# Side-chain requirements for a minibinder against the DnaA C-terminal domain

This site asks a binder to cover nonpolar side chains that lie among charged groups and exposed backbone. Burying the nonpolar surface is favorable, but any polar group that loses its water along the way needs a new partner. The target is a chromosomal replication initiator DnaA C-terminal domain-containing protein, and the binder is a helical minibinder of 63 residues. All structures and outcomes described here come from computation, and none has been measured in an experiment.

Target sequence: MNKVEIFYKKVIEAVCKECGTDPVMMFSNNKERNVDARGVAITILADRKLSDNIISDLTGMTRQAVNRMRNLYPDRIRRSYYLRRTVESVKEELSGTV

Starting binder: MSARERLLEALRRLRRKIERGESPLAAFLLVQIAAFAYLRAGGDRREARRIFREALEIFKRGQ

Computed backbone of the complex, before any changes:
């Protein structure tokens, strides 16, 4: 696996852990927990400078859906103590996995 | 092995996990990664999306 693929795997695993979901539910279910999981993951991937096209190819989501969530979730995370804590916990897991 | 062959192998491993009643979750993530690698190697986007949807259907049928 290359560095992008390794990072993606680590992000999805951490997001699923912190959001209480799994990769199948995260990408097949529109309950709030799973939408938030996708939004948090996309925000973290975008912060690492991955393009909408790259994120679309990784996730199987359309580029349009990726773009919408990339633009929506930074504000939602900023406005929600729960989502801020979730993002920070995920980032700590990514930093601590050296 | 080609990127396409690696993707098909990942899908076959996922199917086997479900047939055996084993957790498919890590295998599903590896299908996503293999599909990405196929696309980066110049693979067909419609085929990759079809395979992604097939992976979700295999999981649903195993339920």

The starting binder meets the target through its second and third helices. On helix 2, L25 and F28 lie against target P23 and V24, while L29, Q32, I33 and F36 follow the target's N-terminal helix, and L39 and R40 reach target D57. Helix 3 runs past target G60 toward S28 and V24. Each trial is compared with the baseline, meaning the best design so far, and substituted positions always belong to the binder.

Trial 1. R to M at position 49, in helix 3, ranks far worse than the starting design. The arginine hydrogen bonds to target S56 and the backbone of G60. Methionine keeps no steady contact, and the binder adopts a different pose. Methionine is long and flexible but has no side-chain donor, which suggests that the polar tip of arginine is what counts.

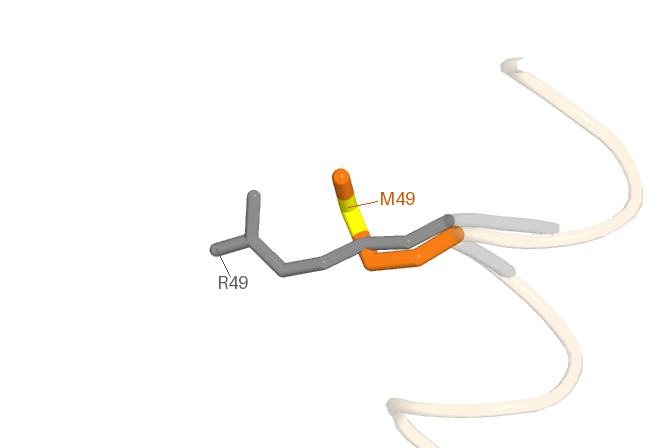
R to M at position 49, with the old binder laid onto the new pose, the old side chain gray and the new one orange; target residues, blue in close-ups, are too distant to be drawn here. Only one of the repeated predictions is pictured each time, with dashes for its possible hydrogen bonds; the text goes by what most predictions agree on, which may be fewer bonds.

Trial 2. R to V at position 49 is predicted to bind far worse. The variant has no reliable placement on the target, so its contacts cannot be read. A short, branched hydrocarbon cannot replace the hydrogen bonds to target S56 and G60, and that shortcoming, shared with methionine, is the likely cause.

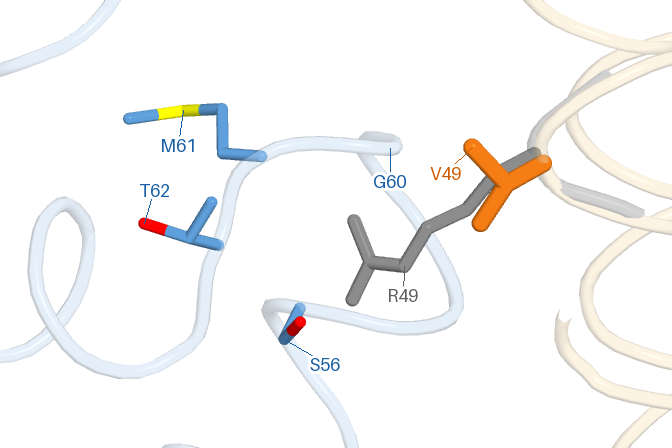
R to V at position 49, overlaid on the earlier pose, with target S56, G60, M61 and T62.

Trial 3. Q to S at position 32, together with R to Q at position 45, ranks far worse. In the baseline, binder Q32 lies against target Y8 and F27 and hydrogen bonds to Y8 and the T59 backbone, while binder R45, in helix 3, forms a salt bridge with target D57. The variant finds no convincing pose. Serine may be too short to span both partners, and glutamine lacks the charge of arginine, but the two effects cannot be separated.

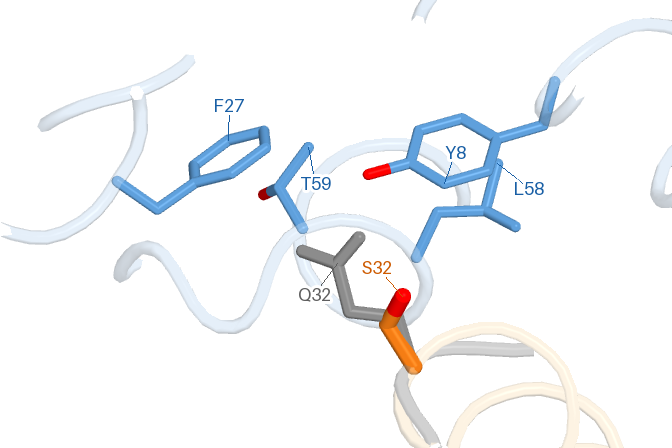
Q to S at position 32, overlaid on the earlier pose, with target Y8, F27, L58 and T59.

Trial 4. With L to A at position 29, predicted affinity falls sharply. This helix 2 leucine rests against target Y8, K9, I12 and E13, and without it the binding geometry becomes uncertain. Alanine suits a helix well, so the loss probably reflects missing nonpolar bulk: a methyl group covers little of the surface around target I12.

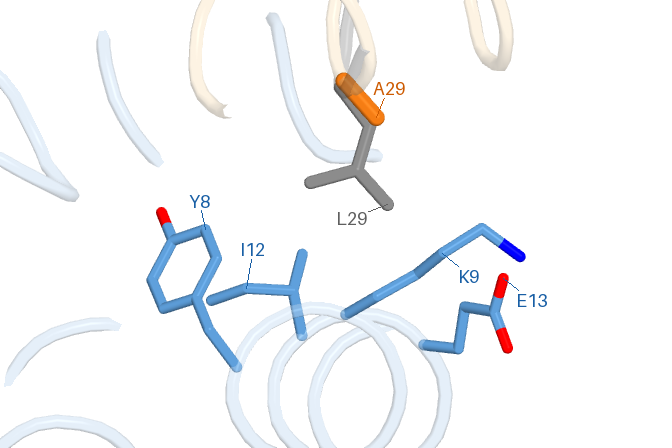
L to A at position 29, with target Y8, K9, I12 and E13.

Trial 5. Q to P at position 32 ranks far worse. No dependable complex emerges, and this time position 32 is changed alone. Proline cannot reproduce the hydrogen bonds to target Y8 and T59, and it also tends to kink a helix. Either lost bonding or a distorted helix 2 could account for the result.

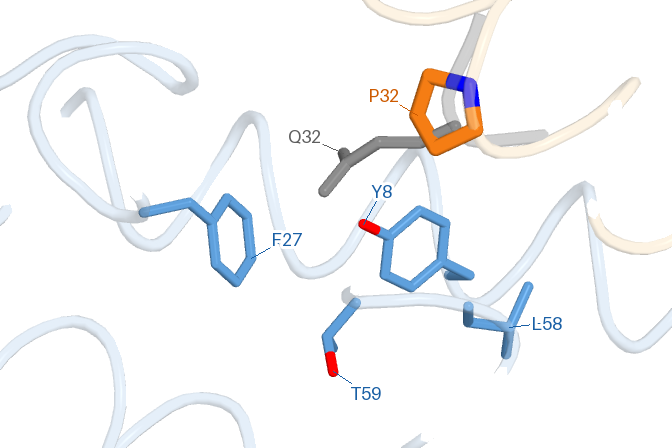
Q to P at position 32, with target Y8, F27, L58 and T59.

Trial 6. F to R at position 36 brings a large fall in predicted affinity. The helix 2 phenylalanine sits among target V4, I54 and L58, also touching E5 and D57. Those acids might seem to invite arginine, yet the variant cannot be placed with confidence. The patch appears to need a broad nonpolar group more than a complementary charge.

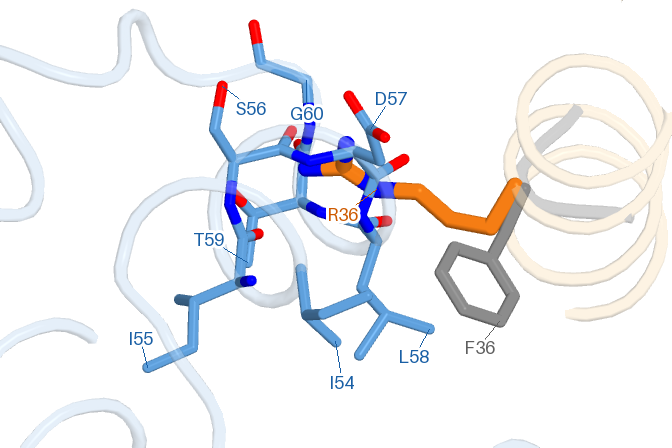
F to R at position 36, overlaid on the earlier pose, with the target stretch from I54 to G60.

Trial 7. Q to G at position 32, with R to K at position 40, is predicted to bind far worse. The pose is again unresolved. Glycine removes the link between target Y8 and T59 and tends to loosen a helix. Lysine keeps the charge of binder R40, which touches target I54 and pairs with D57, but changes its shape. The result agrees with the other substitutions at position 32, although neither change is isolated here.

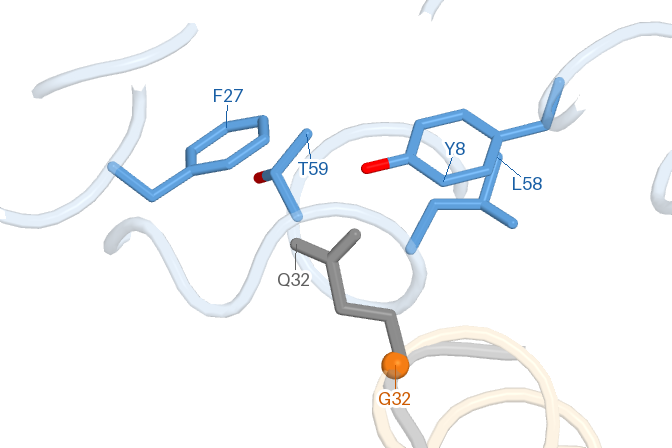
Q to G at position 32, overlaid on the earlier pose, with target Y8, F27, L58 and T59.

Trial 8. F to Q at position 52 ranks better. On helix 3, the phenylalanine leans against target G60, whereas glutamine hydrogen bonds to the backbone of target D57. Backbone carbonyls near the end of a helix often lack partners within it, so an amide plausibly suits this spot better than an aromatic ring. The substitution is carried forward in the new baseline.

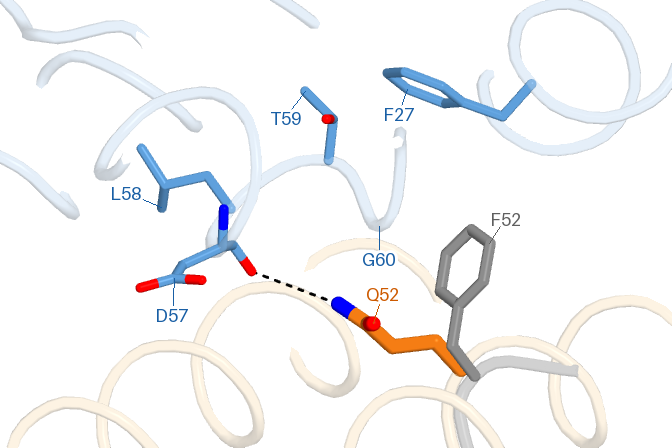
F to Q at position 52, with target F27 and D57 through G60.

Trial 9. With I to V at position 18 and L to R at position 39, predicted affinity rises. Position 18, in helix 1, has no lasting target contact with either residue. At position 39, arginine keeps the packing of leucine against target D57 and adds a salt bridge to it, while binder R45 loses its own bridge to that aspartate. Binder Q52 shifts its backbone hydrogen bond from target D57 to L58, binder F28 gains contact with target F27, and binder L29 loses target E13. The new salt bridge is a plausible explanation, but neither substitution is tested alone. Both enter the baseline.

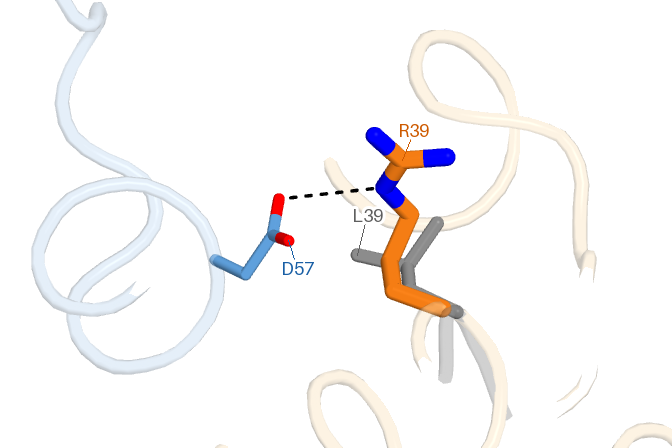
L to R at position 39, with target D57.

Trial 10. L to M at position 30 leaves the ranking about the same. Neither side chain engages the target steadily from this helix 2 position, so exchanging one helix-friendly nonpolar residue for another presumably changes little at the interface. The baseline keeps leucine.

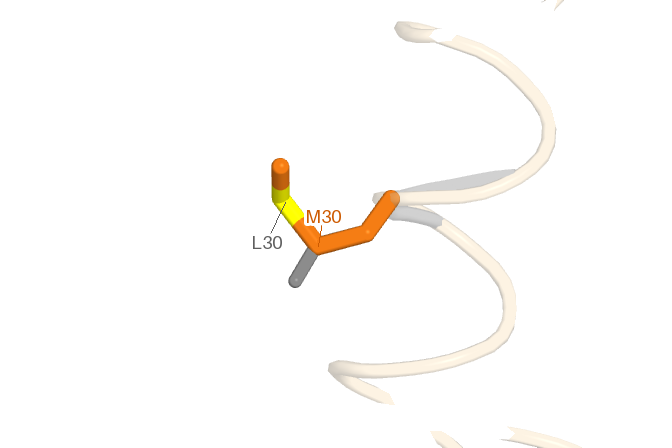
L to M at position 30, with no target residue near enough to be drawn.

Trial 11. A to D at position 26 is predicted to bind about as well as the baseline. The helix 2 alanine has no persistent target contact. Aspartate forms a salt bridge with target K9 but also comes close to the negative charge of target E13. Attraction and repulsion may roughly cancel, and the substitution is not kept.

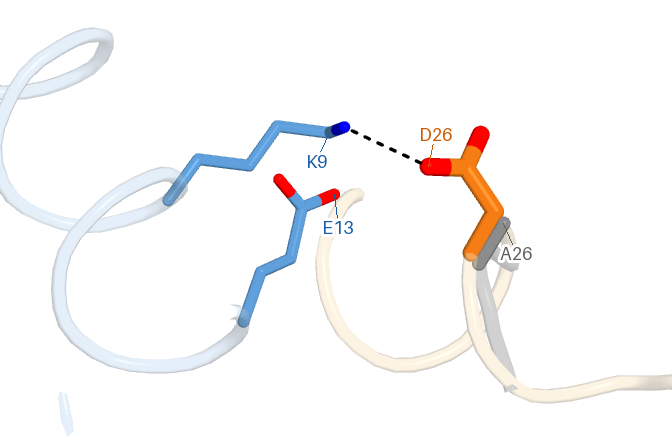
A to D at position 26, with target K9 and E13.

Trial 12. R to N at position 49 ranks far worse. The baseline arginine hydrogen bonds to target S56, while asparagine holds no steady contact. Elsewhere, binder R39 trades its salt bridge with target D57 for a backbone hydrogen bond, binder Q52 loses its bond to target L58, and binder F28 leaves target F27. New packing of binder L29 on target E13 and binder R40 on target I54 does not compensate. Asparagine is polar but short, so alongside methionine and valine it suggests that this position needs both reach and hydrogen-bond donors.

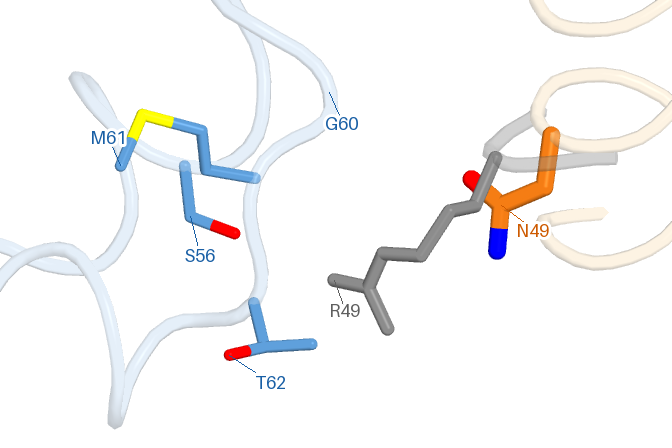
R to N at position 49, with target S56, G60, M61 and T62.

Trial 13. On changing I to R at position 33, predicted affinity falls steeply. The helix 2 isoleucine nestles against target M1 and E5, and the arginine variant has no trustworthy pose. As at position 36, a nearby glutamate does not seem to repay replacing nonpolar packing with a long, charged side chain.

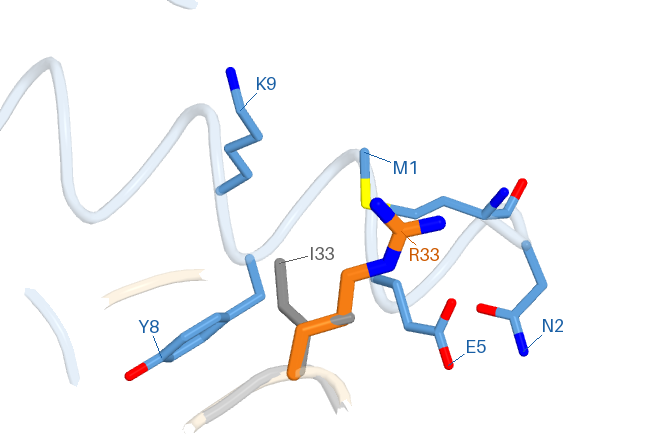
I to R at position 33, overlaid on the earlier pose, with target M1, N2, E5, Y8 and K9.

Trial 14. R to S at position 40 ranks about level with the baseline. In the current baseline, this arginine forms a salt bridge with target E5. Serine makes no stable contact, while binder L29 regains its contact with target E13. The bridge appears to contribute little overall, as is common for ion pairs that compete with water. Arginine stays in the baseline.

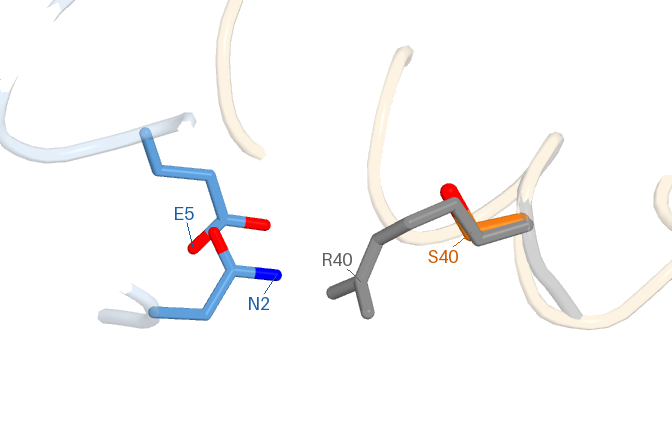
R to S at position 40, with target N2 and E5.

Trial 15. F to G at position 59 is predicted to bind better. The phenylalanine, late in helix 3, presses on target V24, which glycine only grazes. Other contacts appear, however: binder K60 meets target S28, binder Q63 hydrogen bonds to target D22, and binder Q52 recovers its bond to the target D57 backbone. Removing the ring may let the end of the helix settle closer to the target, outweighing the usual cost of glycine in a helix. This variant becomes the baseline.

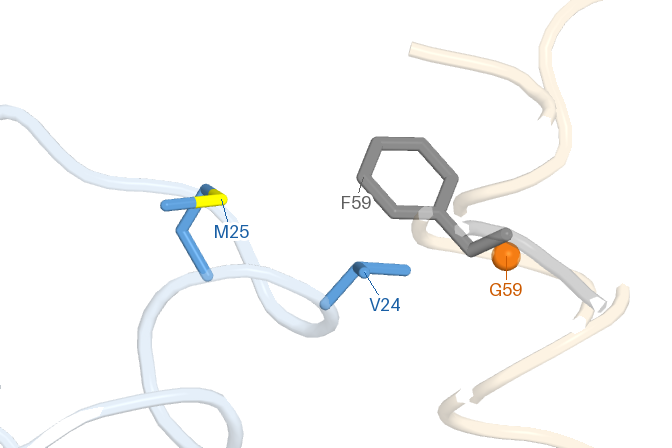
F to G at position 59, with target V24 and M25.

Trial 16. After L to K at position 56, predicted affinity is essentially unchanged. The helix 3 leucine touches target V24, F27 and S28, whereas lysine retains only F27. Its hydrocarbon stem may partly stand in for leucine, but the contacts do not explain why the lost packing costs so little. Leucine is retained.

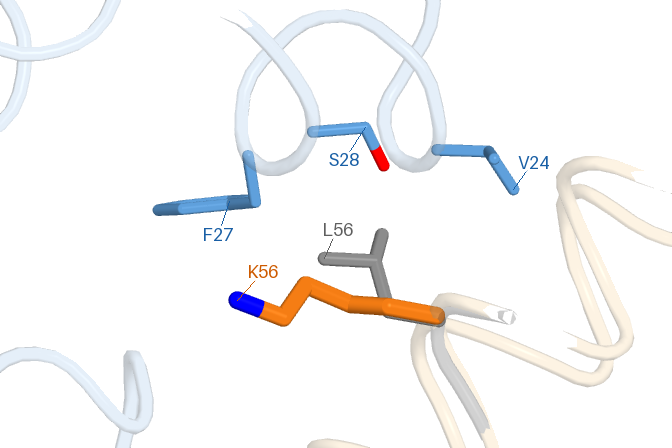
L to K at position 56, with target V24, F27 and S28.

Trial 17. Q to L at position 52 ranks far worse. Glutamine hydrogen bonds to the backbone of target D57 and L58, and the leucine variant cannot be positioned reliably. Leucine is similar in size but offers those groups no partner. The original phenylalanine is also nonpolar yet supports a pose in the starting design, perhaps because its flat ring lies against target G60 in a way that branched leucine cannot.

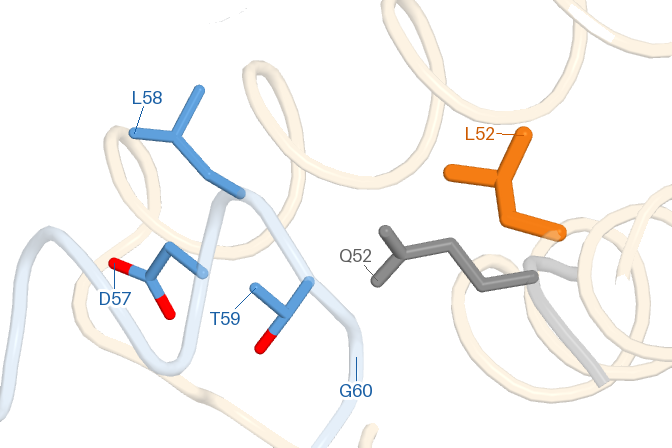
Q to L at position 52, overlaid on the earlier pose, with target D57 through G60.

Trial 18. Q to N at position 63 makes no appreciable difference to the ranking. At the binder's C-terminus, both amides hydrogen bond to target D22 and lie against target V24. A flexible chain end can probably absorb the difference in length. The baseline keeps glutamine.

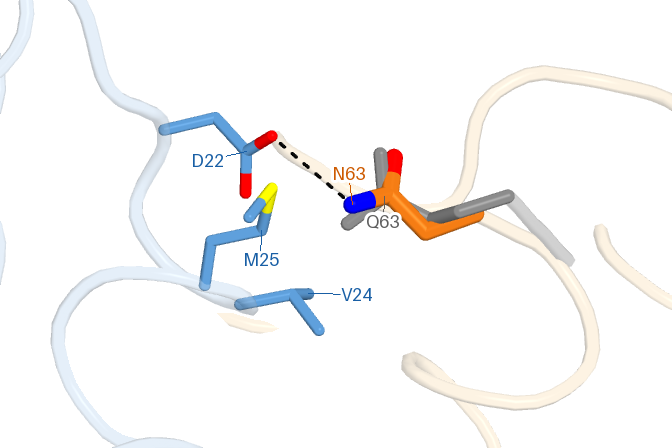
Q to N at position 63, with target D22, V24 and M25.

The best design overall is the variant from trial 15. It carries I to V at position 18, L to R at position 39, F to Q at position 52 and F to G at position 59. It ranks far better than the start, and its interface is predicted with confidence.

Final binder: MSARERLLEALRRLRRKVERGESPLAAFLLVQIAAFAYRRAGGDRREARRIQREALEIGKRGQ

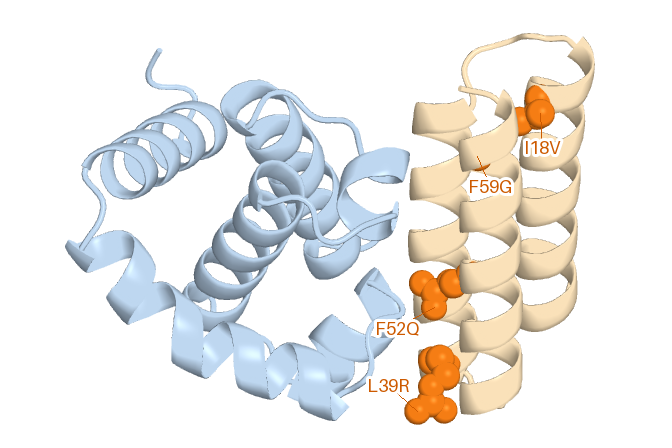
The final complex, with the target pale blue, the binder pale orange and the side chains that differ from the start shown as orange spheres.

The predictions favor a binder that combines nonpolar packing with well-placed hydrogen bonds. On helix 2, that means leucine at position 29 against target I12, isoleucine at 33 near target M1, and an aromatic ring at 36 among target V4, I54 and L58. Binder L25 and F28 cover target P23 and V24, although neither is tested. The favored polar residues are glutamine at 32 for target Y8 and the T59 backbone, arginine at 49 for target S56, and glutamine at 52 for the backbone of target D57 and L58. Arginine at 39 appears to suit target D57, though it is tested only as part of a pair, and glycine is preferred to phenylalanine at 59.

Binder positions 26, 30, 40, 56 and 63 each tolerate the substitution tried alone there, without predicted gain. The predictions argue against shrinking position 29, putting arginine at 33 or 36, placing proline or probably a very small residue at 32, using leucine at 52, and giving position 49 a short or nonpolar side chain.